# A helical minibinder for an RNA polymerase sigma-70 region 4 domain-containing protein

Target, an RNA polymerase sigma-70 region 4 domain-containing protein: MDFRQRLEELHTIGLLMASFEAELKKDRQLCSSLPSALANVEQAHLKRIEELQGQQQAMLDLISKLDNPTYRRLLLERYQNGRGWKEVADLIGYSLSNTYRLHKKALERLENINEQEAS

Starting minibinder, 70 residues: SRESRRLKSRERRLAEILLNRMADRVKRFMKRFGKRLSKKQKELIKKEFKKFNEEVEEIIKEVEKKAEKD

Predicted structure:
Amino acid sequence: MDFRQRLEELHTIGLLMASFEAELKKDRQLCSSLPSALANVEQAHLKRIEELQGQQQAMLDLISKLDNPTYRRLLLERYQNGRGWKEVADLIGYSLSNTYRLHKKALERLENINEQEAS
Amino acid sequence: SRESRRLKSRERRLAEILLNRMADRVKRFMKRFGKRLSKKQKELIKKEFKKFNEEVEEIIKEVEKKAEKD
């Protein structure tokens, strides 16, 4: 999976985790006296949550290594919080055009950091 | 035994409840989170739920299979 795709999936991973957690909580409530024979369904939920959490944390750790706070906030608002470009621009205090230019620079920097750690 | 058959009946009912809830997970997800998701994001979500649902269906089939032999 390429670096750009991992970043673009960050918001979706967060939503999937929230969904699996909510569904597991409801399944537990419905099956509070459930014999251990269905425990494997519970463990399948927990395993998927853990896998998604690992993917999320790996990307958040990478973003945290950006030393430019504007780049960090731009990427988190766009990719973790799923905000549109106008919202991102408003949040970081730049025009839409400048926000697109900052996005390109932030990605270049993040890709360089990612490549340095892979080596 | 009668108690063993009651437990298997309860497990079967609970398995049906879980499978019915699982069939509607994509709908619940899209109702709650579906605003502002791209086509690509929706495809990833549907793929992830399809994969997970198939895994759970197999788990439940194995549980039912063991219960029939006992």
């Amino acid at each position: 999976m390429d670096f750009r795709q991992r970043l673009e999936e960050l918001h979706t991973i967060g939503l999937l985790m929230a969904s699996f957690e909510a569904e597991l909580k409801k399944d537990r409530q419905l099956c509070s006296s459930l014999p251990s024979a269905l425990a494997n369904v519970e463990q399948a939920h927990l395993k998927r949550i853990e896998e998604l959490q690992g993917q999320q944390q790996a990307m958040l750790d990478l973003i945290s290594k950006l030393d430019n706070p504007t780049y960090r906030r731009l990427l988190l608002e766009r990719y973790q919080n799923g905000r549109g470009w106008k919202e991102v621009a408003d949040l970081i205090g730049y025009s839409l055009s400048n926000t697109y230019r900052l996005h390109k620079k932030a990605l270049e920097r993040l890709e360089n950091i990612n490549e340095q750690e892979a080596s | 035994s009668r108690e063993s058959r009651r437990l298997k009946s309860r497990e079967r009912r609970l398995a049906e409840i879980l499978l019915n809830r699982m069939a509607d997970r994509v709908k619940r997800f899209m109702k709650r989170f579906g605003k502002r998701l791209s086509k690509k994001q929706k495809e990833l979500i549907k793929k992830e739920f399809k994969k997970f649902n198939e895994e759970v269906e197999e788990i439940i089939k194995e549980v039912e299979k063991k219960a029939e032999k006992d």

The site is mostly helical. On the target, it includes hydrophobic residues around Leu15, Leu16 and Phe20, the acidic Glu23 and Asp27, a patch from Leu30 to Leu34, and a helix running from Ala37 past Arg48. The binder lies across it with two helices. All structures and binding effects described here come from computation, and none is a laboratory measurement.

## Hydrophobic contacts along both helices

The variant with I17W and R36K is predicted to bind the target worse than the starting design. In helix 1, binder Ile17 only grazes target Leu30, whereas tryptophan packs against both Leu30 and Cys31. However, binder Leu18 loses its own contact with Cys31, so the large ring may be displacing a neighbor. Binder position 36 makes no lasting contact with either side chain.

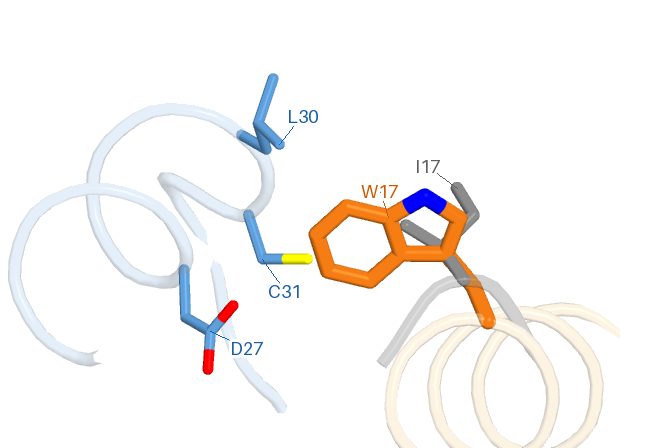
I17W beside target Asp27, Leu30 and Cys31, with the old side chain in gray, the new one in orange and target residues in blue. In every panel, a dashed line is a polar contact in that particular model; the text goes by what most predictions agree on, which may be fewer bonds.

With I45V and V63L, both in helix 2, the result is a tighter predicted binder than the starting design. The shorter Val45 keeps target Leu16 but gives up Thr12. Leu63 only brushes target Leu34 and Ala37, where valine packed on Ala37 and Leu38. These lighter contacts do not explain the gain, though a shift in seating might: binder Ile17 and Arg21 now both pack on target Leu30. Both replacements are carried forward.

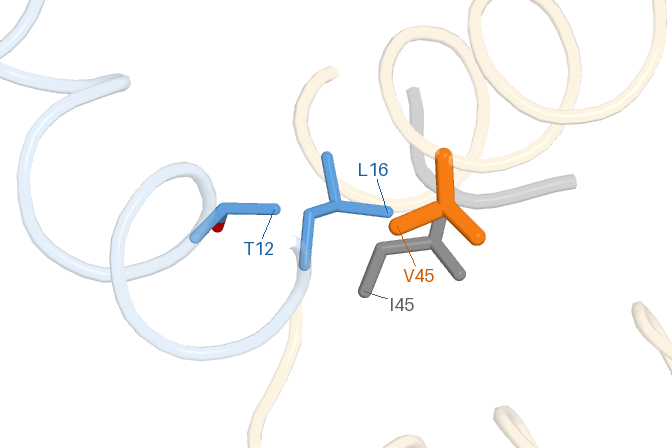
I45V with target Thr12 and Leu16.

Together, L44N and E55Y push predicted binding downward from the best design so far. Binder Leu44 covers target Glu9, Thr12 and Leu16, while asparagine reaches only Glu9, to which it hydrogen bonds. Tyr55 packs on target Ala44 and Lys47 but cannot keep the glutamate's salt bridge to Lys47. Lost hydrophobic cover, lost charge pairing or both could be responsible.

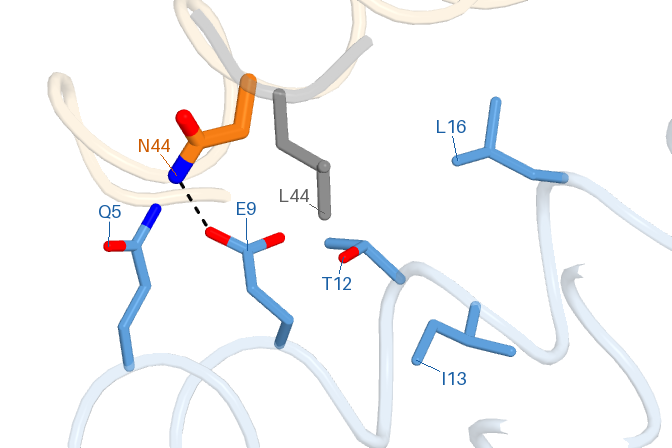
L44N near target Glu9, Thr12 and Leu16.

The L18M and L63F variant is expected to bind worse than the best design so far. Binder Met18 packs on target Asp27, Cys31, Leu38 and Val41, turning light contacts into firmer ones, and Phe63 settles on target Ala37. Meanwhile, binder Ile17 loses target Leu30 and binder Glu48 loses target Leu52. Closer packing at the replaced positions may come at the expense of fit elsewhere.

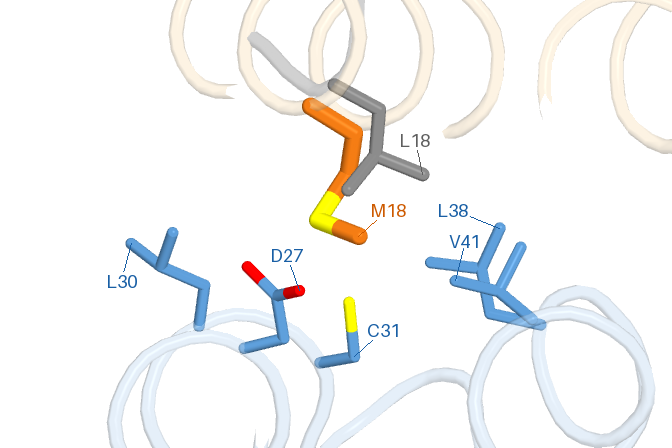
L18M among target Asp27, Cys31, Leu38 and Val41.

Combining F33W and L37I gives about as tight a predicted binder as the best design so far. Binder Trp33 keeps the phenylalanine's contact with target Leu15 and extends to Ala18 and Ser19. In the binder's loop, Ile37 skims target Thr12 and Leu15 just as leucine does. This edge seems to have room for a larger ring without rewarding it.

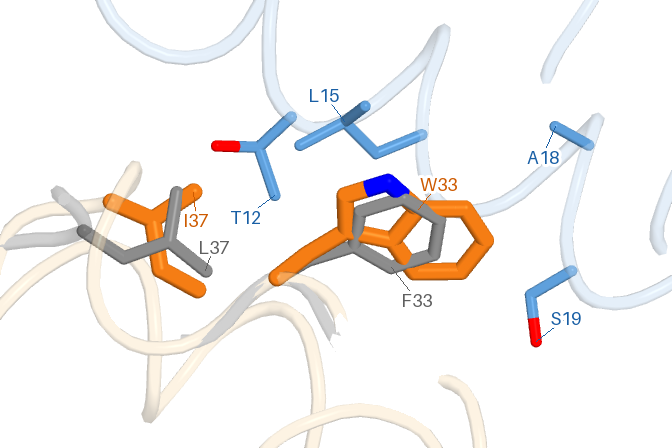
F33W and L37I with target Thr12, Leu15, Ala18 and Ser19.

L14V and K66S move predicted binding upward. Binder Val14 retains target Leu30 and Leu34 but no longer reaches Cys31, and Ser66 drops the lysine's faint contact with target Ser36. Nearby, binder Leu18 gains packing on target Leu30 and Val41, and binder Arg21 trades its salt bridge to target Glu23 for a hydrogen bond to the backbone of Lys26. The smaller residue at 14 may let helix 1 settle differently, although its effect cannot be separated from that of K66S. Both replacements join the best design so far.

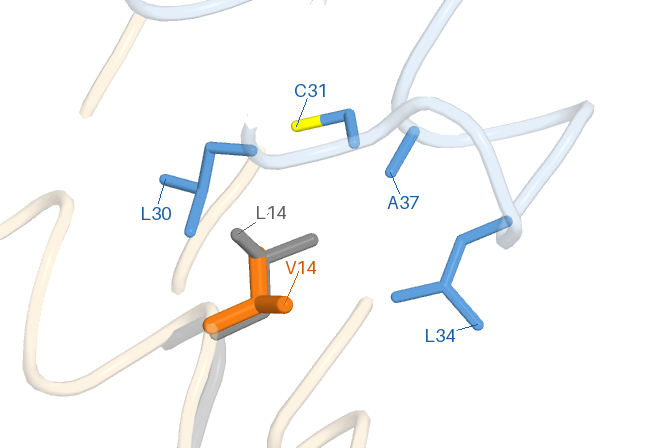
L14V beside target Leu30, Cys31 and Leu34.

## Charged and polar contacts and their neighbors

The variant carrying V14K, R28Y and K51R is predicted to bind far worse. Binder Lys14 still packs on target Leu30 and Leu34 and adds a hydrogen bond to the Leu30 backbone, but it brings a charge to a hydrophobic patch. Tyr28 loses the arginine's salt bridge to target Glu23. Arg51 pairs with target Glu51 yet, like the lysine before it, sits near the similarly charged target Arg48. Binder Arg21 also loses hold of target Lys26. The charge at 14 is a plausible cause, though three simultaneous replacements leave this open.

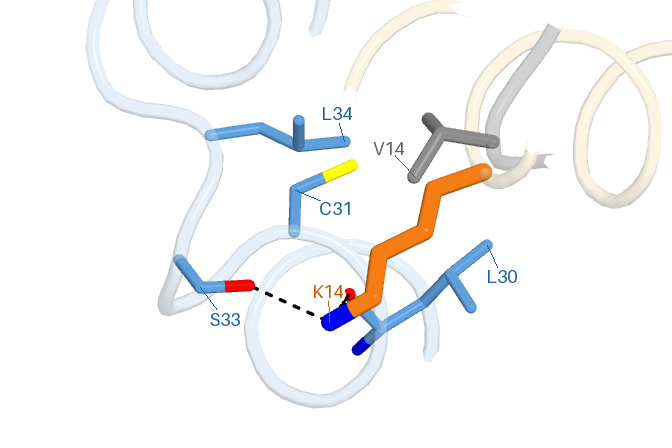
V14K with target Leu30, Cys31, Ser33 and Leu34.

With L44F and V56I, the modelled binder is about as tight as the best design so far. Binder Phe44 keeps the leucine's contacts with target Glu9, Thr12 and Leu16 and adds Ile13 and Leu52. Ile56 just reaches target Ala44, where valine has no steady partner. Alongside the asparagine variant, this suggests that position 44 suits a hydrophobic side chain and that leucine is large enough.

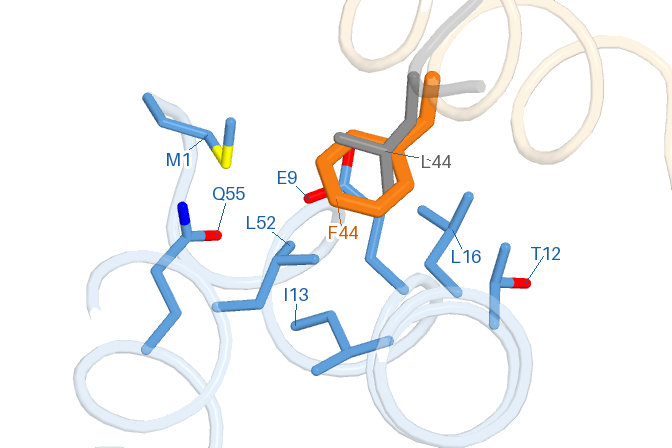
L44F against target Glu9, Thr12, Ile13, Leu16 and Leu52.

K40S and I59Q send predicted binding sharply downward. Binder position 40 touches the target only lightly with either residue. Binder Ile59 packs on target Asn40 and Val41, but the polar glutamine keeps only Asn40. On the other helix, binder Val14, Ile17 and Leu18 all lose target Leu30. The hydrophobic contact at 59 may therefore help seat the whole binder, although K40S could also contribute.

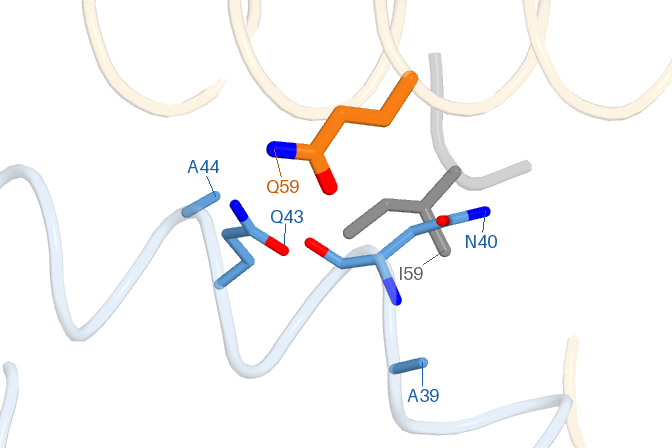
I59Q near target Asn40, Gln43 and Ala44, with the old binder laid onto the new pose.

The L7N and R28N variant is expected to bind about as well as the best design so far. Neither asparagine makes a lasting contact. Binder Leu7 only grazes target Leu34, so little is lost there. Binder Arg28 pairs with target Glu23 but also lies near the positive Lys26, and attraction and repulsion may roughly cancel. Losing this salt bridge is thus unlikely to explain the earlier large drop in the variant containing R28Y.

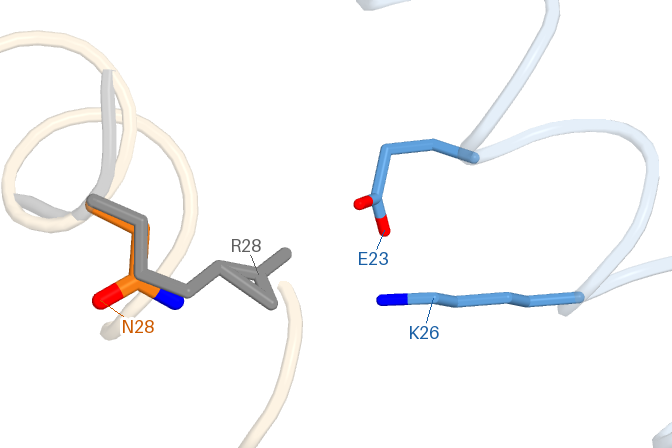
R28N with target Glu23 and Lys26.

Making R21F and Q41N yields a looser predicted binder. Binder Arg21 forms a salt bridge with target Asp27, hydrogen bonds to the Lys26 backbone and packs on Lys26 and Leu30. Phenylalanine keeps none of this. Binder Asn41 preserves the glutamine's hydrogen bond to the backbone of target Glu8 and adds one to Thr12. The arginine is the likelier loss, since its long chain and charged tip suit a spot where hydrophobic and acidic surfaces meet.

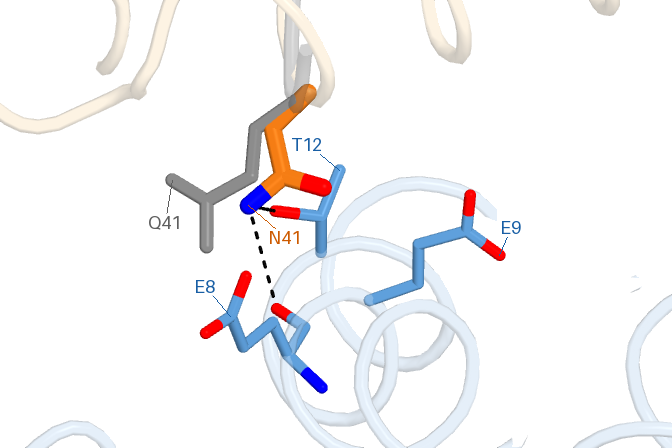
Q41N beside target Glu8, Glu9 and Thr12.

R25A and V56I leave predicted binding essentially where it is. Binder Ala25 gives up the arginine's salt bridges to target Glu23 and Asp27, while Ile56 brushes target Ala44 and His45. Binder Arg21 picks up a salt bridge to Glu23, which may compensate. Since V56I also appears in an earlier variant with little net effect, Arg25 looks dispensable.

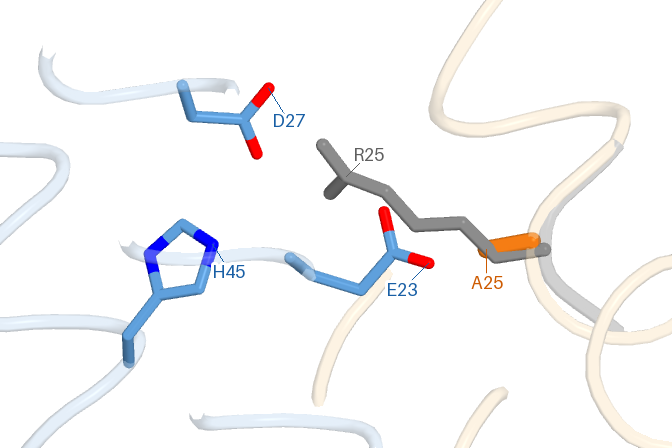
R25A with target Glu23, Asp27 and His45.

## Around target Phe20, Leu15 and Ala37

The variant with I17K, R25S and F52L is predicted to bind better than the best design so far. Binder Lys17 still packs on target Leu30, presumably through its hydrocarbon stem. Ser25 sheds the arginine's salt bridges and only grazes target Glu23. Binder Leu52 keeps the phenylalanine's contacts with target Phe20, His45 and Arg48 but releases Ala44. Binder Val14 and Leu18 now both pack on target Cys31, so reduced bulk may allow a better fit. No single replacement can be credited, and all three are carried forward.

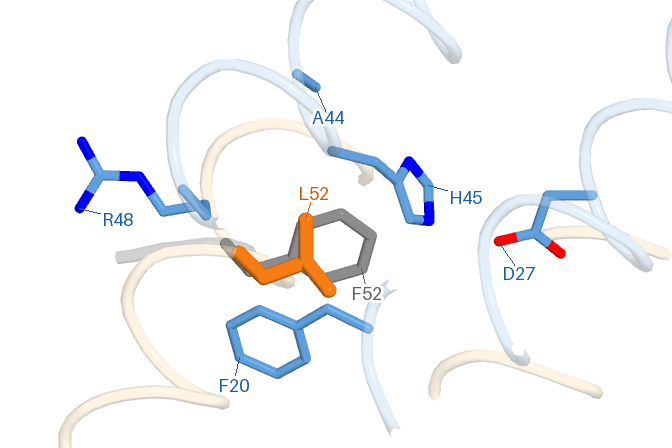
F52L among target Phe20, Ala44, His45 and Arg48.

With F29M and R36N, the binder is modelled as about equally tight. Binder Met29 covers target Leu15, Leu16 and Ser19 just as phenylalanine does, and position 36 again has no steady partner. The patch appears to accept a flexible hydrophobic chain as readily as an aromatic ring.

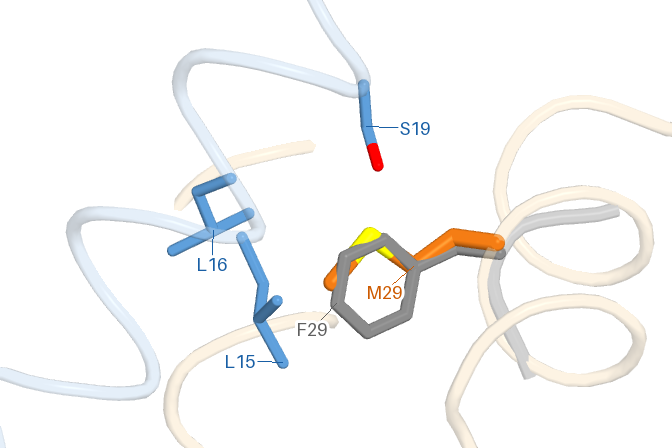
F29M against target Leu15, Leu16 and Ser19.

F33W and L52D move predicted binding neither up nor down to any clear degree. Binder Trp33 packs on target Leu15, as phenylalanine does. Binder Asp52 stays against target Phe20 and Arg48 and exchanges packing on His45 for a hydrogen bond. A charge beside Phe20 would ordinarily be costly, but that bond and the nearby positive Arg48 may offset it.

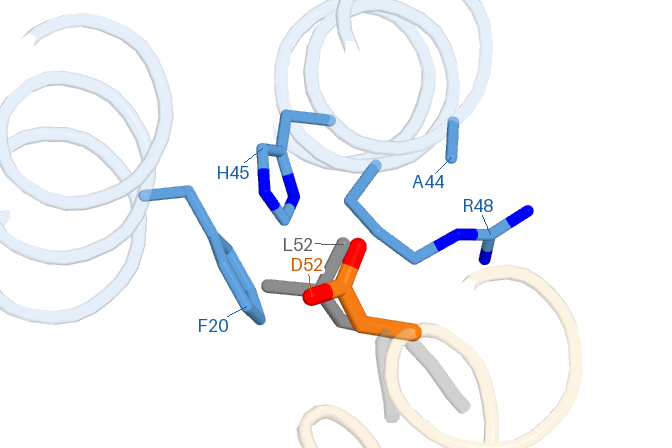
L52D with target Phe20, His45 and Arg48.

The E62N and L63F variant is predicted to bind worse. Binder Asn62 loses the glutamate's faint contact with target Asn40. Phe63 adds target Leu34 to the leucine's contact with Ala37, but binder Arg10 loses Leu34 and binder Leu18 loses target Cys31. Both variants containing L63F fare worse and lose contacts on helix 1, which suggests that the ring crowds this end of the interface, though neither tests it alone.

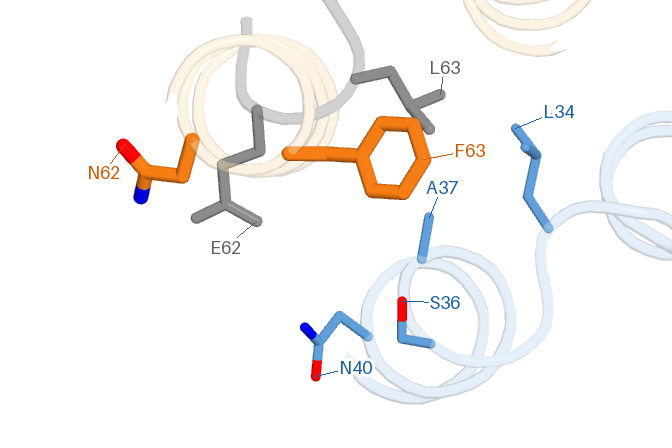
L63F and E62N near target Leu34, Ser36, Ala37 and Asn40.

## The resulting design and the target's preferences

The best design overall carries L14V, I17K, R25S, I45V, F52L, V63L and K66S. It is predicted to bind far better than the starting design, and its modelled interface is a confident one.

Final sequence: SRESRRLKSRERRVAEKLLNRMADSVKRFMKRFGKRLSKKQKELVKKEFKKLNEEVEEIIKELEKSAEKD

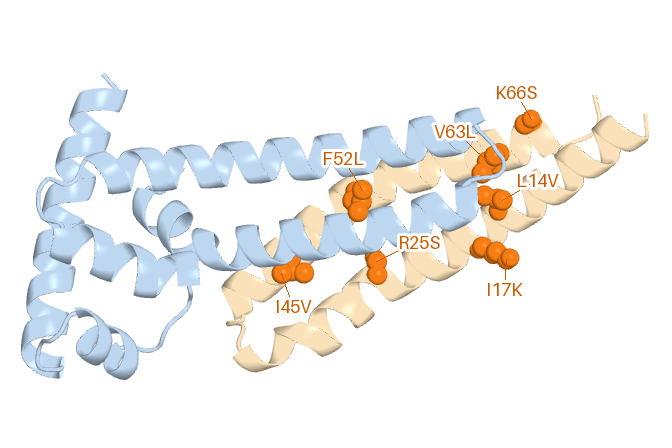
The whole final complex, with the target in pale blue, the binder in pale orange and side chains that differ from the start as orange spheres.

The predictions favor hydrophobic side chains of moderate size across much of this site. Binder Val14 and Leu18 cover target Cys31 and its neighbors, with the stem of Lys17 on Leu30. Binder Phe29, Phe33, Leu44, Val45 and Phe49 cover the target surface around Leu15, Leu16 and Phe20, while Ile59 and Leu63 rest on the helix bearing Ala37 and Val41. Methionine is tolerated at binder position 29, tryptophan at 33, phenylalanine at 44, and either leucine or aspartate at 52.

Among charged binder residues, the predictions favor keeping Arg21 opposite target Glu23 and Asp27, and probably Glu55 beside target Lys47 and Arg48. The arginines at 25 and 28 appear optional. They disfavor variants with lysine at 14, polar residues at 44 or 59, or aromatic rings at 17, 21 or 63, although each of these was tried alongside other replacements. Overall, they favor side chains that let both helices sit well together over bulk that only adds local contact.